# Substitutions in an antibody Fv against a Pseudomonas putida protein

The target was an HTH araC/xylS-type domain-containing protein from Pseudomonas putida.

Target sequence: MSLSLQGRLSRSRERLVKRLILDRLASGIEVQALADACYLSRSHFSRAFKRSTGVAPQLWIQQQRIVRARKLLRGSDLSLSQIALECGFCDQAHFCRSFARAVGDTPLGWRAGS

Starting Fv, numbered sequentially along each chain: VH: QVQLKESGPGLVAPSQSLSITCTVSGFSLSSYIVHWVRQPPGKGLEWLGVIYKRGKGFYNSALMSRVSISKDNSKSQVFLKMKSLQTDDTAMYYCAREVDSKDTVSEAMDYWGQGTSVTVSS VL: QAVVTQESALTTSPGETVTLTCRSSTGAVAGAHQANWVQEKPDHLFTGLIGGANSRLPGVPARFSGSLIGDKAALTITGAQTEDEAIYFCALLYSHYWVFGGGTKLTVL

Predicted starting complex, target first:
Amino acid sequence: MSLSLQGRLSRSRERLVKRLILDRLASGIEVQALADACYLSRSHFSRAFKRSTGVAPQLWIQQQRIVRARKLLRGSDLSLSQIALECGFCDQAHFCRSFARAVGDTPLGWRAGS
Amino acid sequence: QVQLKESGPGLVAPSQSLSITCTVSGFSLSSYIVHWVRQPPGKGLEWLGVIYKRGKGFYNSALMSRVSISKDNSKSQVFLKMKSLQTDDTAMYYCAREVDSKDTVSEAMDYWGQGTSVTVSS
Amino acid sequence: QAVVTQESALTTSPGETVTLTCRSSTGAVAGAHQANWVQEKPDHLFTGLIGGANSRLPGVPARFSGSLIGDKAALTITGAQTEDEAIYFCALLYSHYWVFGGGTKLTVL
Repeated sequence: MSLSLQGRLSRSRERLVKRLILDRLASGIEVQALADACYLSRSHFSRAFKRSTGVAPQLWIQQQRIVRARKLLRGSDLSLSQIALECGFCDQAHFCRSFARAVGDTPLGWRAGS
Repeated sequence: QVQLKESGPGLVAPSQSLSITCTVSGFSLSSYIVHWVRQPPGKGLEWLGVIYKRGKGFYNSALMSRVSISKDNSKSQVFLKMKSLQTDDTAMYYCAREVDSKDTVSEAMDYWGQGTSVTVSS
Repeated sequence: QAVVTQESALTTSPGETVTLTCRSSTGAVAGAHQANWVQEKPDHLFTGLIGGANSRLPGVPARFSGSLIGDKAALTITGAQTEDEAIYFCALLYSHYWVFGGGTKLTVL
């Protein structure tokens, strides 16, 4: 294992956990599972992840859900409910609220481009 | 190898229209998002717009309705069209590929073309 | 309109660590801004380095890293090399549109 002197995740661990998050975004992934994949305690993993990415793991996961949603809204014909499921939101209402808060526009407004 | 290459008219008169072609190789245009960016002489970069995998374009609102982006996946070409050109549209024009979302969650422009110079002058 | 601000110039030496910053006029740079870092070498040779504030793009040397520090996005070059002399642009996503900073000219002496 090669941790940085500033307490960051090693490049290989950072790449691994980001892949895990992306692959499991729709089904959900727990921070404990990410920590286990790195052979770190949850608290150590969360600190190292934040030093590596600038944000806590749960916030980073939410950010990835929004990025995937933006791309699906403009790159597919999927319904809002389908996109909510593909991105790991519990339902369409939760998706729409989270999207508006993060993006500053509704999902339909984002899809339309104005 | 991933490459993008812009080709445009070079010199255009005011009030005329511009058409620039971005020819891509080393990747499938049906699988990637492409952006257009310009850089006026001595100034910073200005984002012009983007075209998504299914061919829908989205544009910088500051350019109003003057800009359109389209593509032909079979020819590996993306097209930038601008109308009602003025001298302040003089710039280097670039196309840039966005990373595939399957490989990363970011919305990043990884490969850029070499750019093509457009001068708007009477 | 949002303005993205970067240092105009920085000087470093081979082997040193240097950090470039990217500030938003609208407030703290957050994950939704999808901070991008792009390198320009002569003449007009642009290459993407970092996306999503902290994701190194394929083929980018490991000495480049991105982060959010305080209210800013940051690009850190750990162990700068002479070939890293370039102009570095950041770009931030504001809902529907991207805004680029003015670029930081990095000199490596």

Every structure, and every verdict on whether binding rose, fell or held, was computed rather than measured.

Step 1. Introducing heavy-chain Phe58Tyr and Glu107Val with light-chain Ser55Asn gave a large decline in predicted binding. The variant could not be placed reliably on the target. Heavy-chain Phe58 had rested against target Arg74 and Gly113, and heavy-chain Glu107 had formed a salt bridge with target Arg70. Valine cannot form that bridge, a plausible but unproven cause.

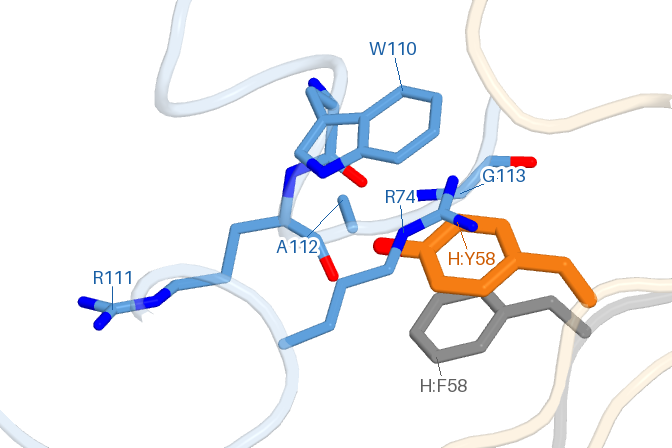
Heavy-chain Phe58Tyr, overlaid on the earlier pose near target Arg74 and Gly113, with the old side chain gray, the new orange and target residues blue. In every panel, a dashed line is a polar contact in that particular model; the text counts only contacts that most of the models share.

Step 2. When heavy-chain Ser106Thr and light-chain His96Lys were applied, modelled binding weakened sharply, again without a dependable pose. Heavy-chain Ser106 had made a backbone hydrogen bond to target Lys71, while light-chain His96 had hydrogen-bonded to target Arg74 and Asp105. Lysine might be repelled by that arginine, though either substitution could have been responsible.

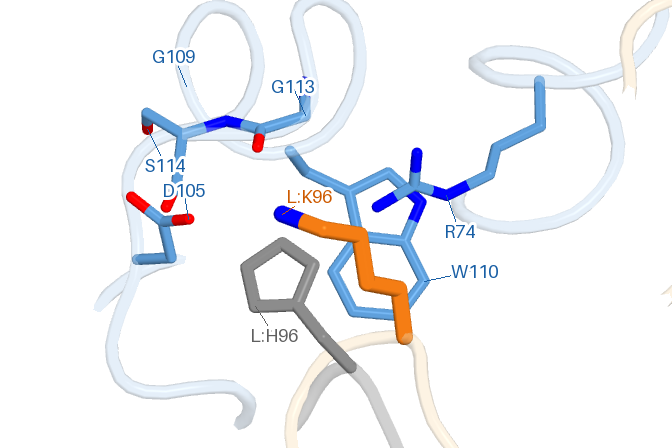
Light-chain His96Lys beside target Arg74, Asp105 and Trp110.

Step 3. Light-chain Asn54Ser was predicted to bind more tightly than the template, and was carried forward. Asparagine had hydrogen-bonded to target Lys18 and the backbone of target Thr53. Serine kept the packing against Thr53 and bonded to Lys18 through both side chain and backbone, while light-chain Ser55 gained its own bond to that lysine. The shorter residue probably let the loop settle closer.

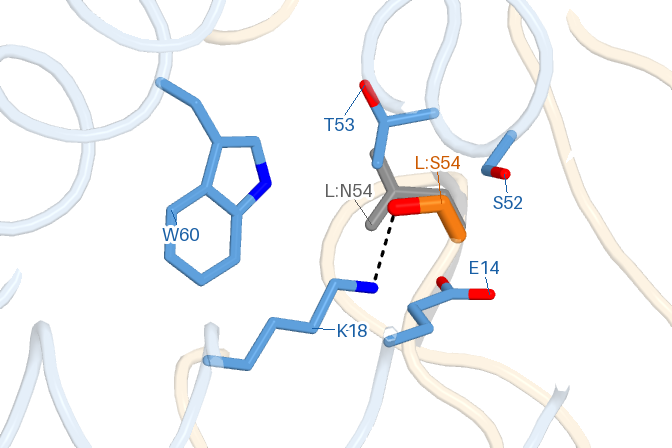
Light-chain Asn54Ser with target Lys18 and Thr53.

Step 4. Light-chain Gly31Phe and Ser54His, applied together, yielded a looser binder in the prediction. The phenylalanine added packing against target Gln63 and Val67, and the histidine lay against target Thr53 and Gly54. However, light-chain positions 54 and 55 lost their hydrogen bonds to target Lys18, which the extra packing apparently could not replace.

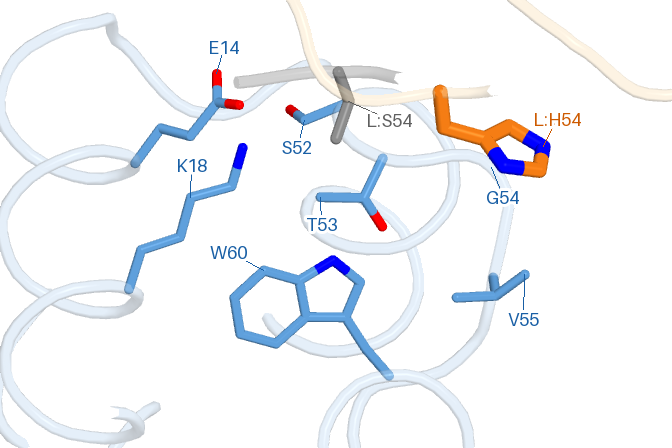
Light-chain Ser54His near target Lys18, Thr53 and Gly54.

Step 5. The variant with heavy-chain Lys56Asn and light-chain Ser54Asn and His96Met, set against the template, was a far weaker predicted binder, with no trustworthy pose. It undid step 3 and put methionine, a poor hydrogen-bonding partner, where histidine had engaged target Arg74 and Asp105. Both may have mattered.

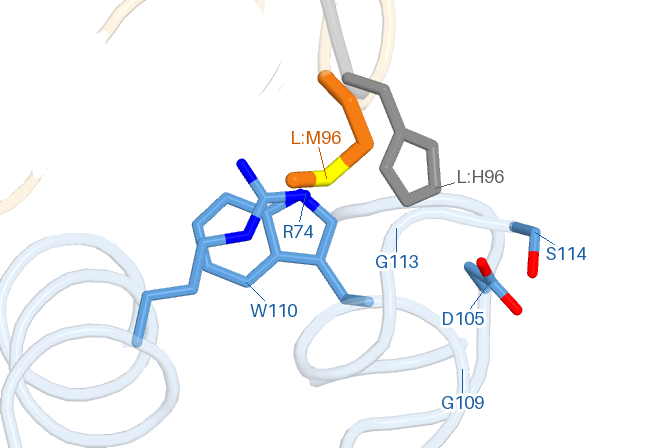
Light-chain His96Met, overlaid on the earlier pose near target Arg74, Asp105 and Trp110.

Step 6. Following heavy-chain Arg54Met, the complex showed essentially unchanged computed binding, and the template stayed. Arginine had formed a salt bridge with target Asp77 and a hydrogen bond to the backbone of target Ser76. Methionine kept only the packing against target Gly75, suggesting that those polar contacts contributed little on balance.

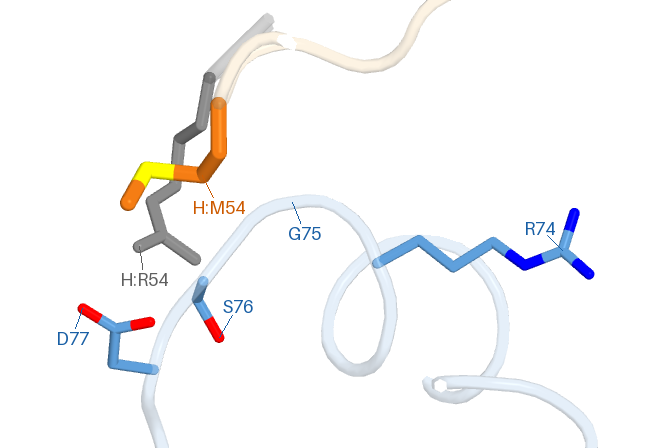
Heavy-chain Arg54Met beside target Gly75, Ser76 and Asp77.

Step 7. Introducing heavy-chain Ser101Asp and Val105Leu improved predicted binding, and both entered the template. Serine had merely rested against target Lys71, whereas aspartate added a salt bridge. Valine had contacted target Leu22, Trp60 and Gln64; leucine gave up Trp60 but reached Val67, Arg68 and Lys71, and made a backbone hydrogen bond to Gln64. Charge pairing and broader packing could each have helped.

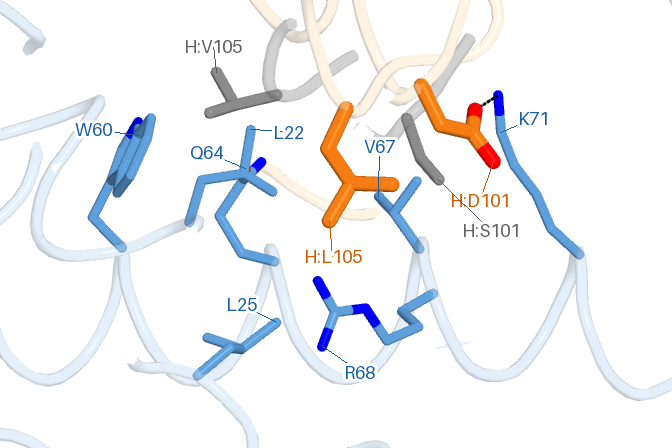
Heavy-chain Val105Leu and Ser101Asp with target Leu22, Gln64, Val67 and Lys71.

Step 8. When light-chain Gln34Val was applied, modelled binding weakened greatly. Glutamine had only grazed target Val67 and Arg70, and valine still grazed Arg70. These contacts did not explain the loss; perhaps the glutamine helped hold the binder's loops in shape.

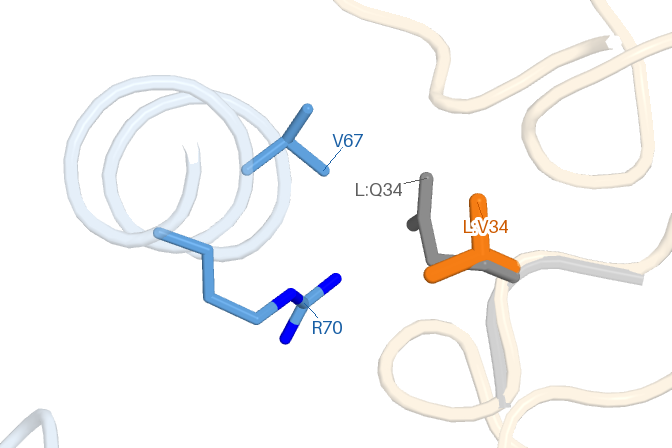
Light-chain Gln34Val near target Val67 and Arg70.

Step 9. Heavy-chain Tyr52Glu and Leu105Arg with light-chain Ser95Val came out far looser than the template in the prediction. The glutamate gained a salt bridge to target Arg74, and the valine packed against target Val103. But the arginine held no stable contact where leucine had been well seated, and heavy-chain Asp101 lost its bridge to target Lys71. A positive charge probably suited this greasy patch, bordered by basic residues, poorly.

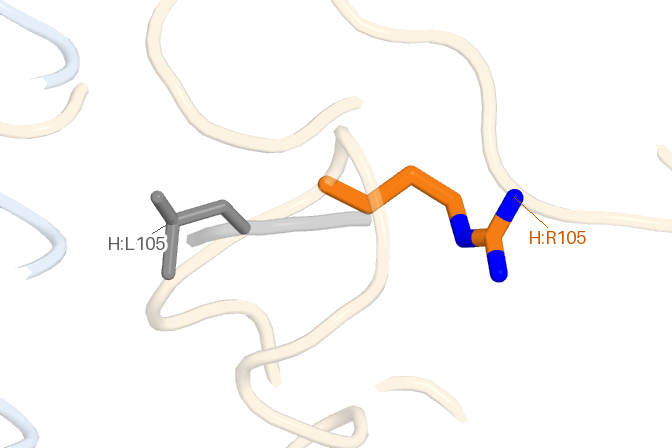
Heavy-chain Leu105Arg, with the old binder overlaid on the new pose and no target residue near enough to draw.

Step 10. Heavy-chain Asp101Ser and Leu105Val with light-chain Gln34Tyr yielded a much looser modelled binder. The reversals of step 7 removed the salt bridge to target Lys71 and restored valine's smaller footprint. Tyrosine packed against target Val67 and Arg70 and bonded to the backbone of target Gln63, yet did not rescue the design. Its own effect was not isolated.

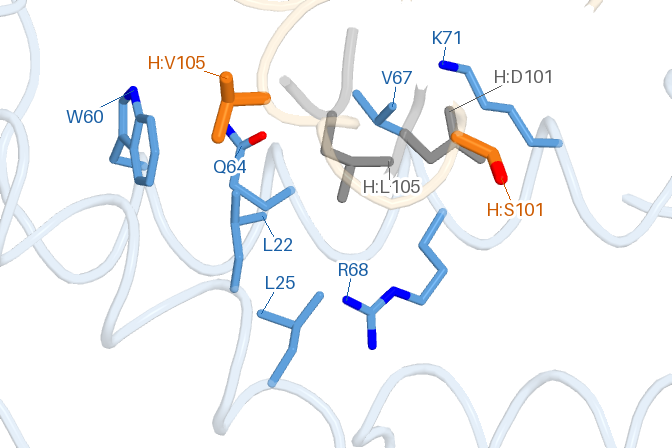
Heavy-chain Leu105Val and Asp101Ser with target Leu22, Trp60, Gln64 and Lys71.

Step 11. The variant with heavy-chain Arg54Met and light-chain Ser55Asn and His96Gln was predicted to be equivalent to the template, which was retained. Methionine again gave up target Asp77, while asparagine gained a hydrogen bond to target Lys18. Glutamine lost contact with target Gly113 and Ser114 but preserved histidine's bonds to Arg74 and Asp105, which may explain why it was tolerated.

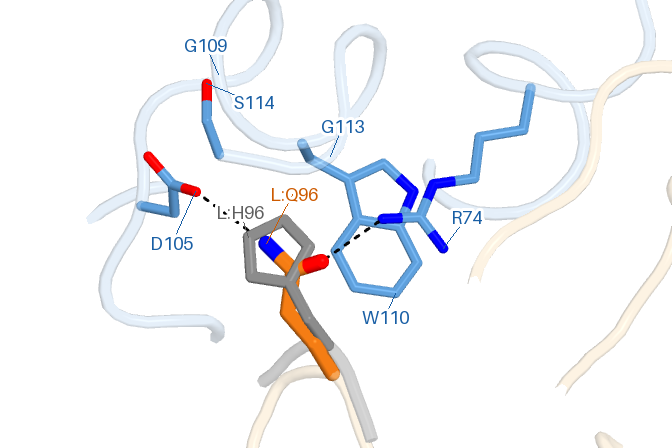
Light-chain His96Gln beside target Arg74, Asp105 and Trp110.

Step 12. Following heavy-chain Tyr52Asp and Asp101Tyr with light-chain Ser95Ala, the complex showed severely impaired computed binding. The new aspartate touched target Arg74 without a salt bridge. The new tyrosine traded the bridge to target Lys71 for packing against Arg68, Lys71 and Leu72, and alanine lost serine's bond to the backbone of target Val103. The lost polar contacts may together have outweighed that packing.

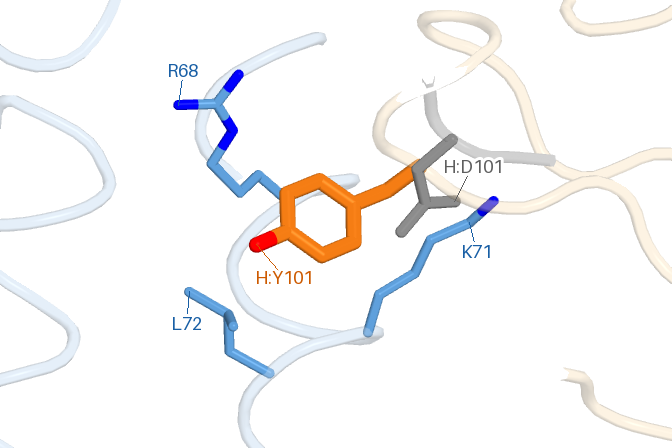
Heavy-chain Asp101Tyr with target Arg68, Lys71 and Leu72.

Step 13. Introducing heavy-chain Phe58Leu alone brought a steep decline in predicted binding. Phenylalanine had packed against target Arg74 and Gly113, whereas leucine only brushed Gly113. The broad, flat ring probably covered a surface that the smaller, branched side chain could not.

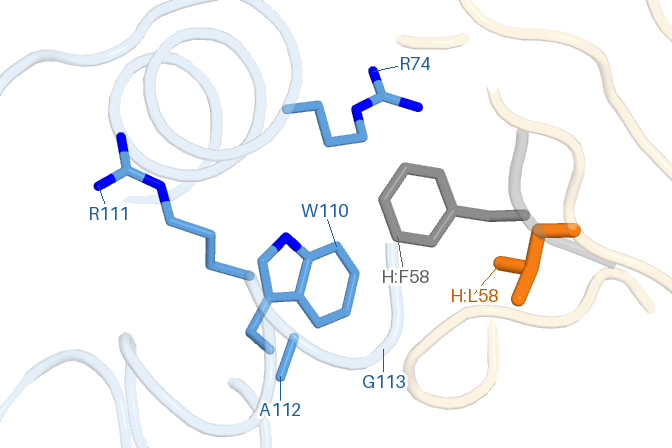
Heavy-chain Phe58Leu near target Arg74 and Gly113.

Step 14. When light-chain Ser55Asn and His96Gln were applied, modelled binding persisted about unchanged, and neither was adopted. As in step 11, asparagine bonded to target Lys18, and glutamine kept the bonds to target Arg74 and Asp105 with less packing. Both could have been neutral, or their effects could have cancelled.

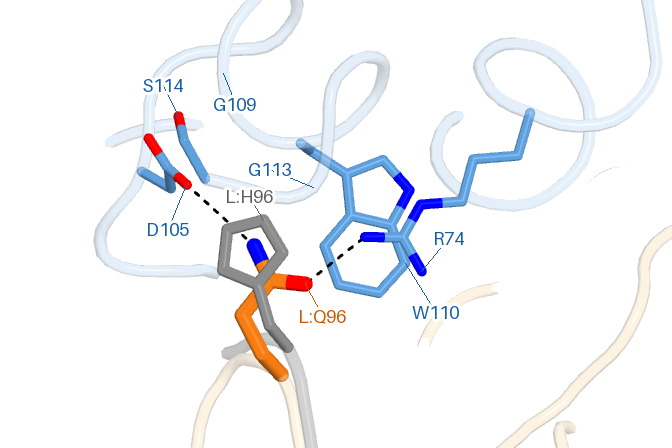
Light-chain His96Gln with target Arg74, Asp105, Trp110 and Gly113.

Step 15. Heavy-chain Lys102Glu with light-chain Ser55Asn and Arg56Tyr was predicted to bind more tightly, and became the template. Light-chain Arg56 had sat near the like charges of target Arg11 and Arg15; tyrosine instead packed against Arg11. Asparagine bonded to target Lys18, while glutamate lost lysine's backbone bond to target Arg19 and made no lasting contact. The pose shifted, and heavy-chain Glu98 and Asp101 exchanged their bridges to target Lys71 for bridges to Arg74. Less positive charge facing a basic surface plausibly helped, though no substitution could be credited alone.

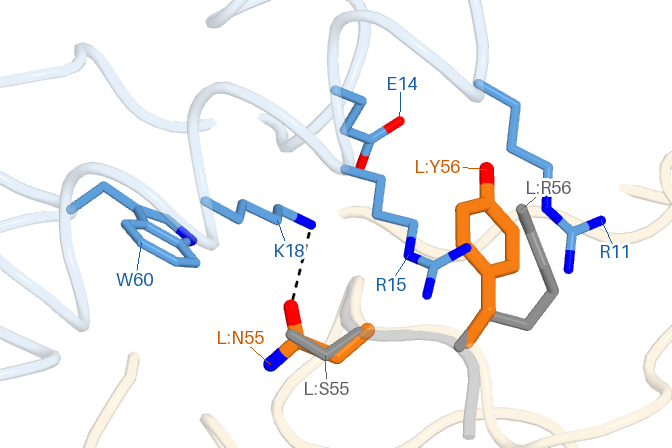
Light-chain Arg56Tyr and Ser55Asn with target Arg11, Arg15 and Lys18.

Step 16. Light-chain Gly31Tyr, Asn55Tyr and His96Tyr, applied together, yielded a far looser predicted binder. The first tyrosine gained contacts with target Gln63, Gln64 and Val67. The second lost the hydrogen bond to target Lys18, and the third lost histidine's bond to the backbone of target Trp110 along with its close packing. The large rings seemed ill suited to those two polar sites.

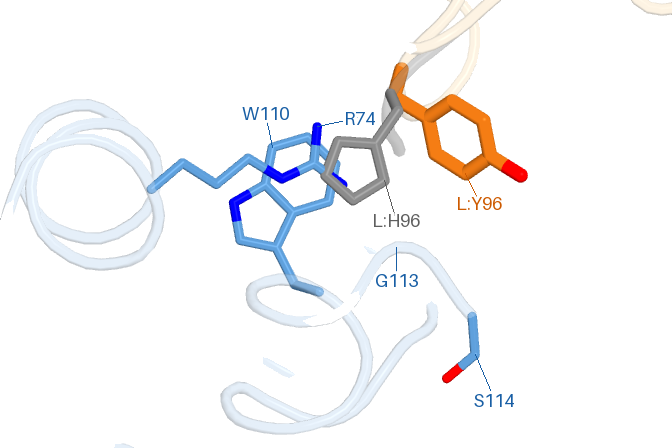
Light-chain His96Tyr near target Arg74 and Trp110.

Step 17. The variant with heavy-chain Tyr52Arg and light-chain Leu93Phe, set against the template, was a much weaker modelled binder. Both new side chains reached target Trp110, and the phenylalanine also packed against target Arg70. However, the arginine now lay against target Arg74, and heavy-chain Thr104 lost a hydrogen bond to target Lys71. Repulsion or crowding may have been responsible.

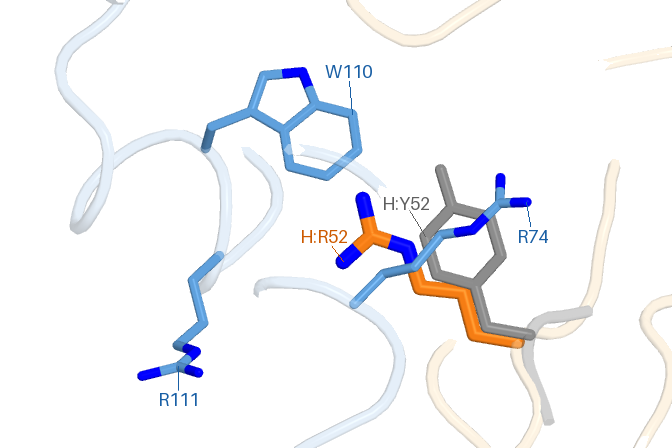
Heavy-chain Tyr52Arg beside target Arg74 and Trp110.

The best design was that of step 15, with a confidently modelled interface and far better predicted binding than the start. It carried heavy-chain Ser101Asp, Lys102Glu and Val105Leu, and light-chain Asn54Ser, Ser55Asn and Arg56Tyr.

Final sequence: VH: QVQLKESGPGLVAPSQSLSITCTVSGFSLSSYIVHWVRQPPGKGLEWLGVIYKRGKGFYNSALMSRVSISKDNSKSQVFLKMKSLQTDDTAMYYCAREVDDEDTLSEAMDYWGQGTSVTVSS VL: QAVVTQESALTTSPGETVTLTCRSSTGAVAGAHQANWVQEKPDHLFTGLIGGASNYLPGVPARFSGSLIGDKAALTITGAQTEDEAIYFCALLYSHYWVFGGGTKLTVL

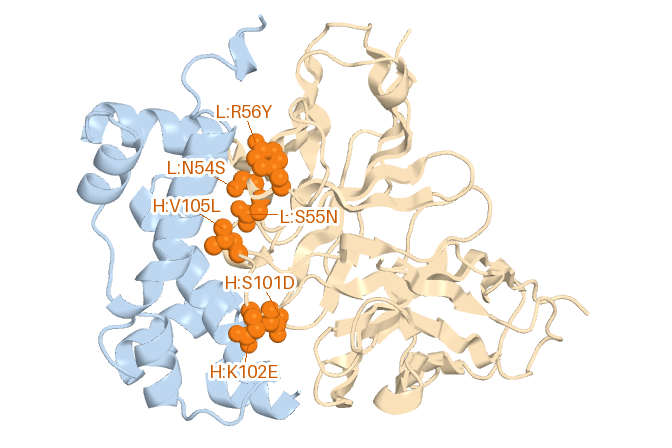
The final complex, with the target pale blue, the binder pale orange and side chains differing from the start as orange spheres.

Overall, the predictions favored acidic and neutral polar partners for this basic target. Heavy-chain Glu98, Asp101 and Glu107 paired with target Arg74, and Glu107 also with Arg70, while heavy-chain Thr104 and Ser106 hydrogen-bonded to target Lys71. Target Lys18 was best served by compact polar residues at light-chain 54 and 55, and target Arg11 by an uncharged tyrosine at light-chain 56.

The favored packing came from leucine at heavy-chain 105, against target Leu22 and Trp60, and phenylalanine at heavy-chain 58, against target Gly113 and Ser114. Heavy-chain Tyr52, against target Arg74, also seemed worth keeping, although it was never changed alone. Light-chain 96 accepted histidine or glutamine beside target Trp110, and the salt bridge from heavy-chain 54 to target Asp77 appeared dispensable.

The clearest substitutions to avoid were heavy-chain Phe58Leu and light-chain Gln34Val, each predicted to be very costly alone. Combined substitutions also argued, less directly, against adding positive charge near the target's arginines and lysines, or giving up hydrogen bonds for bulk.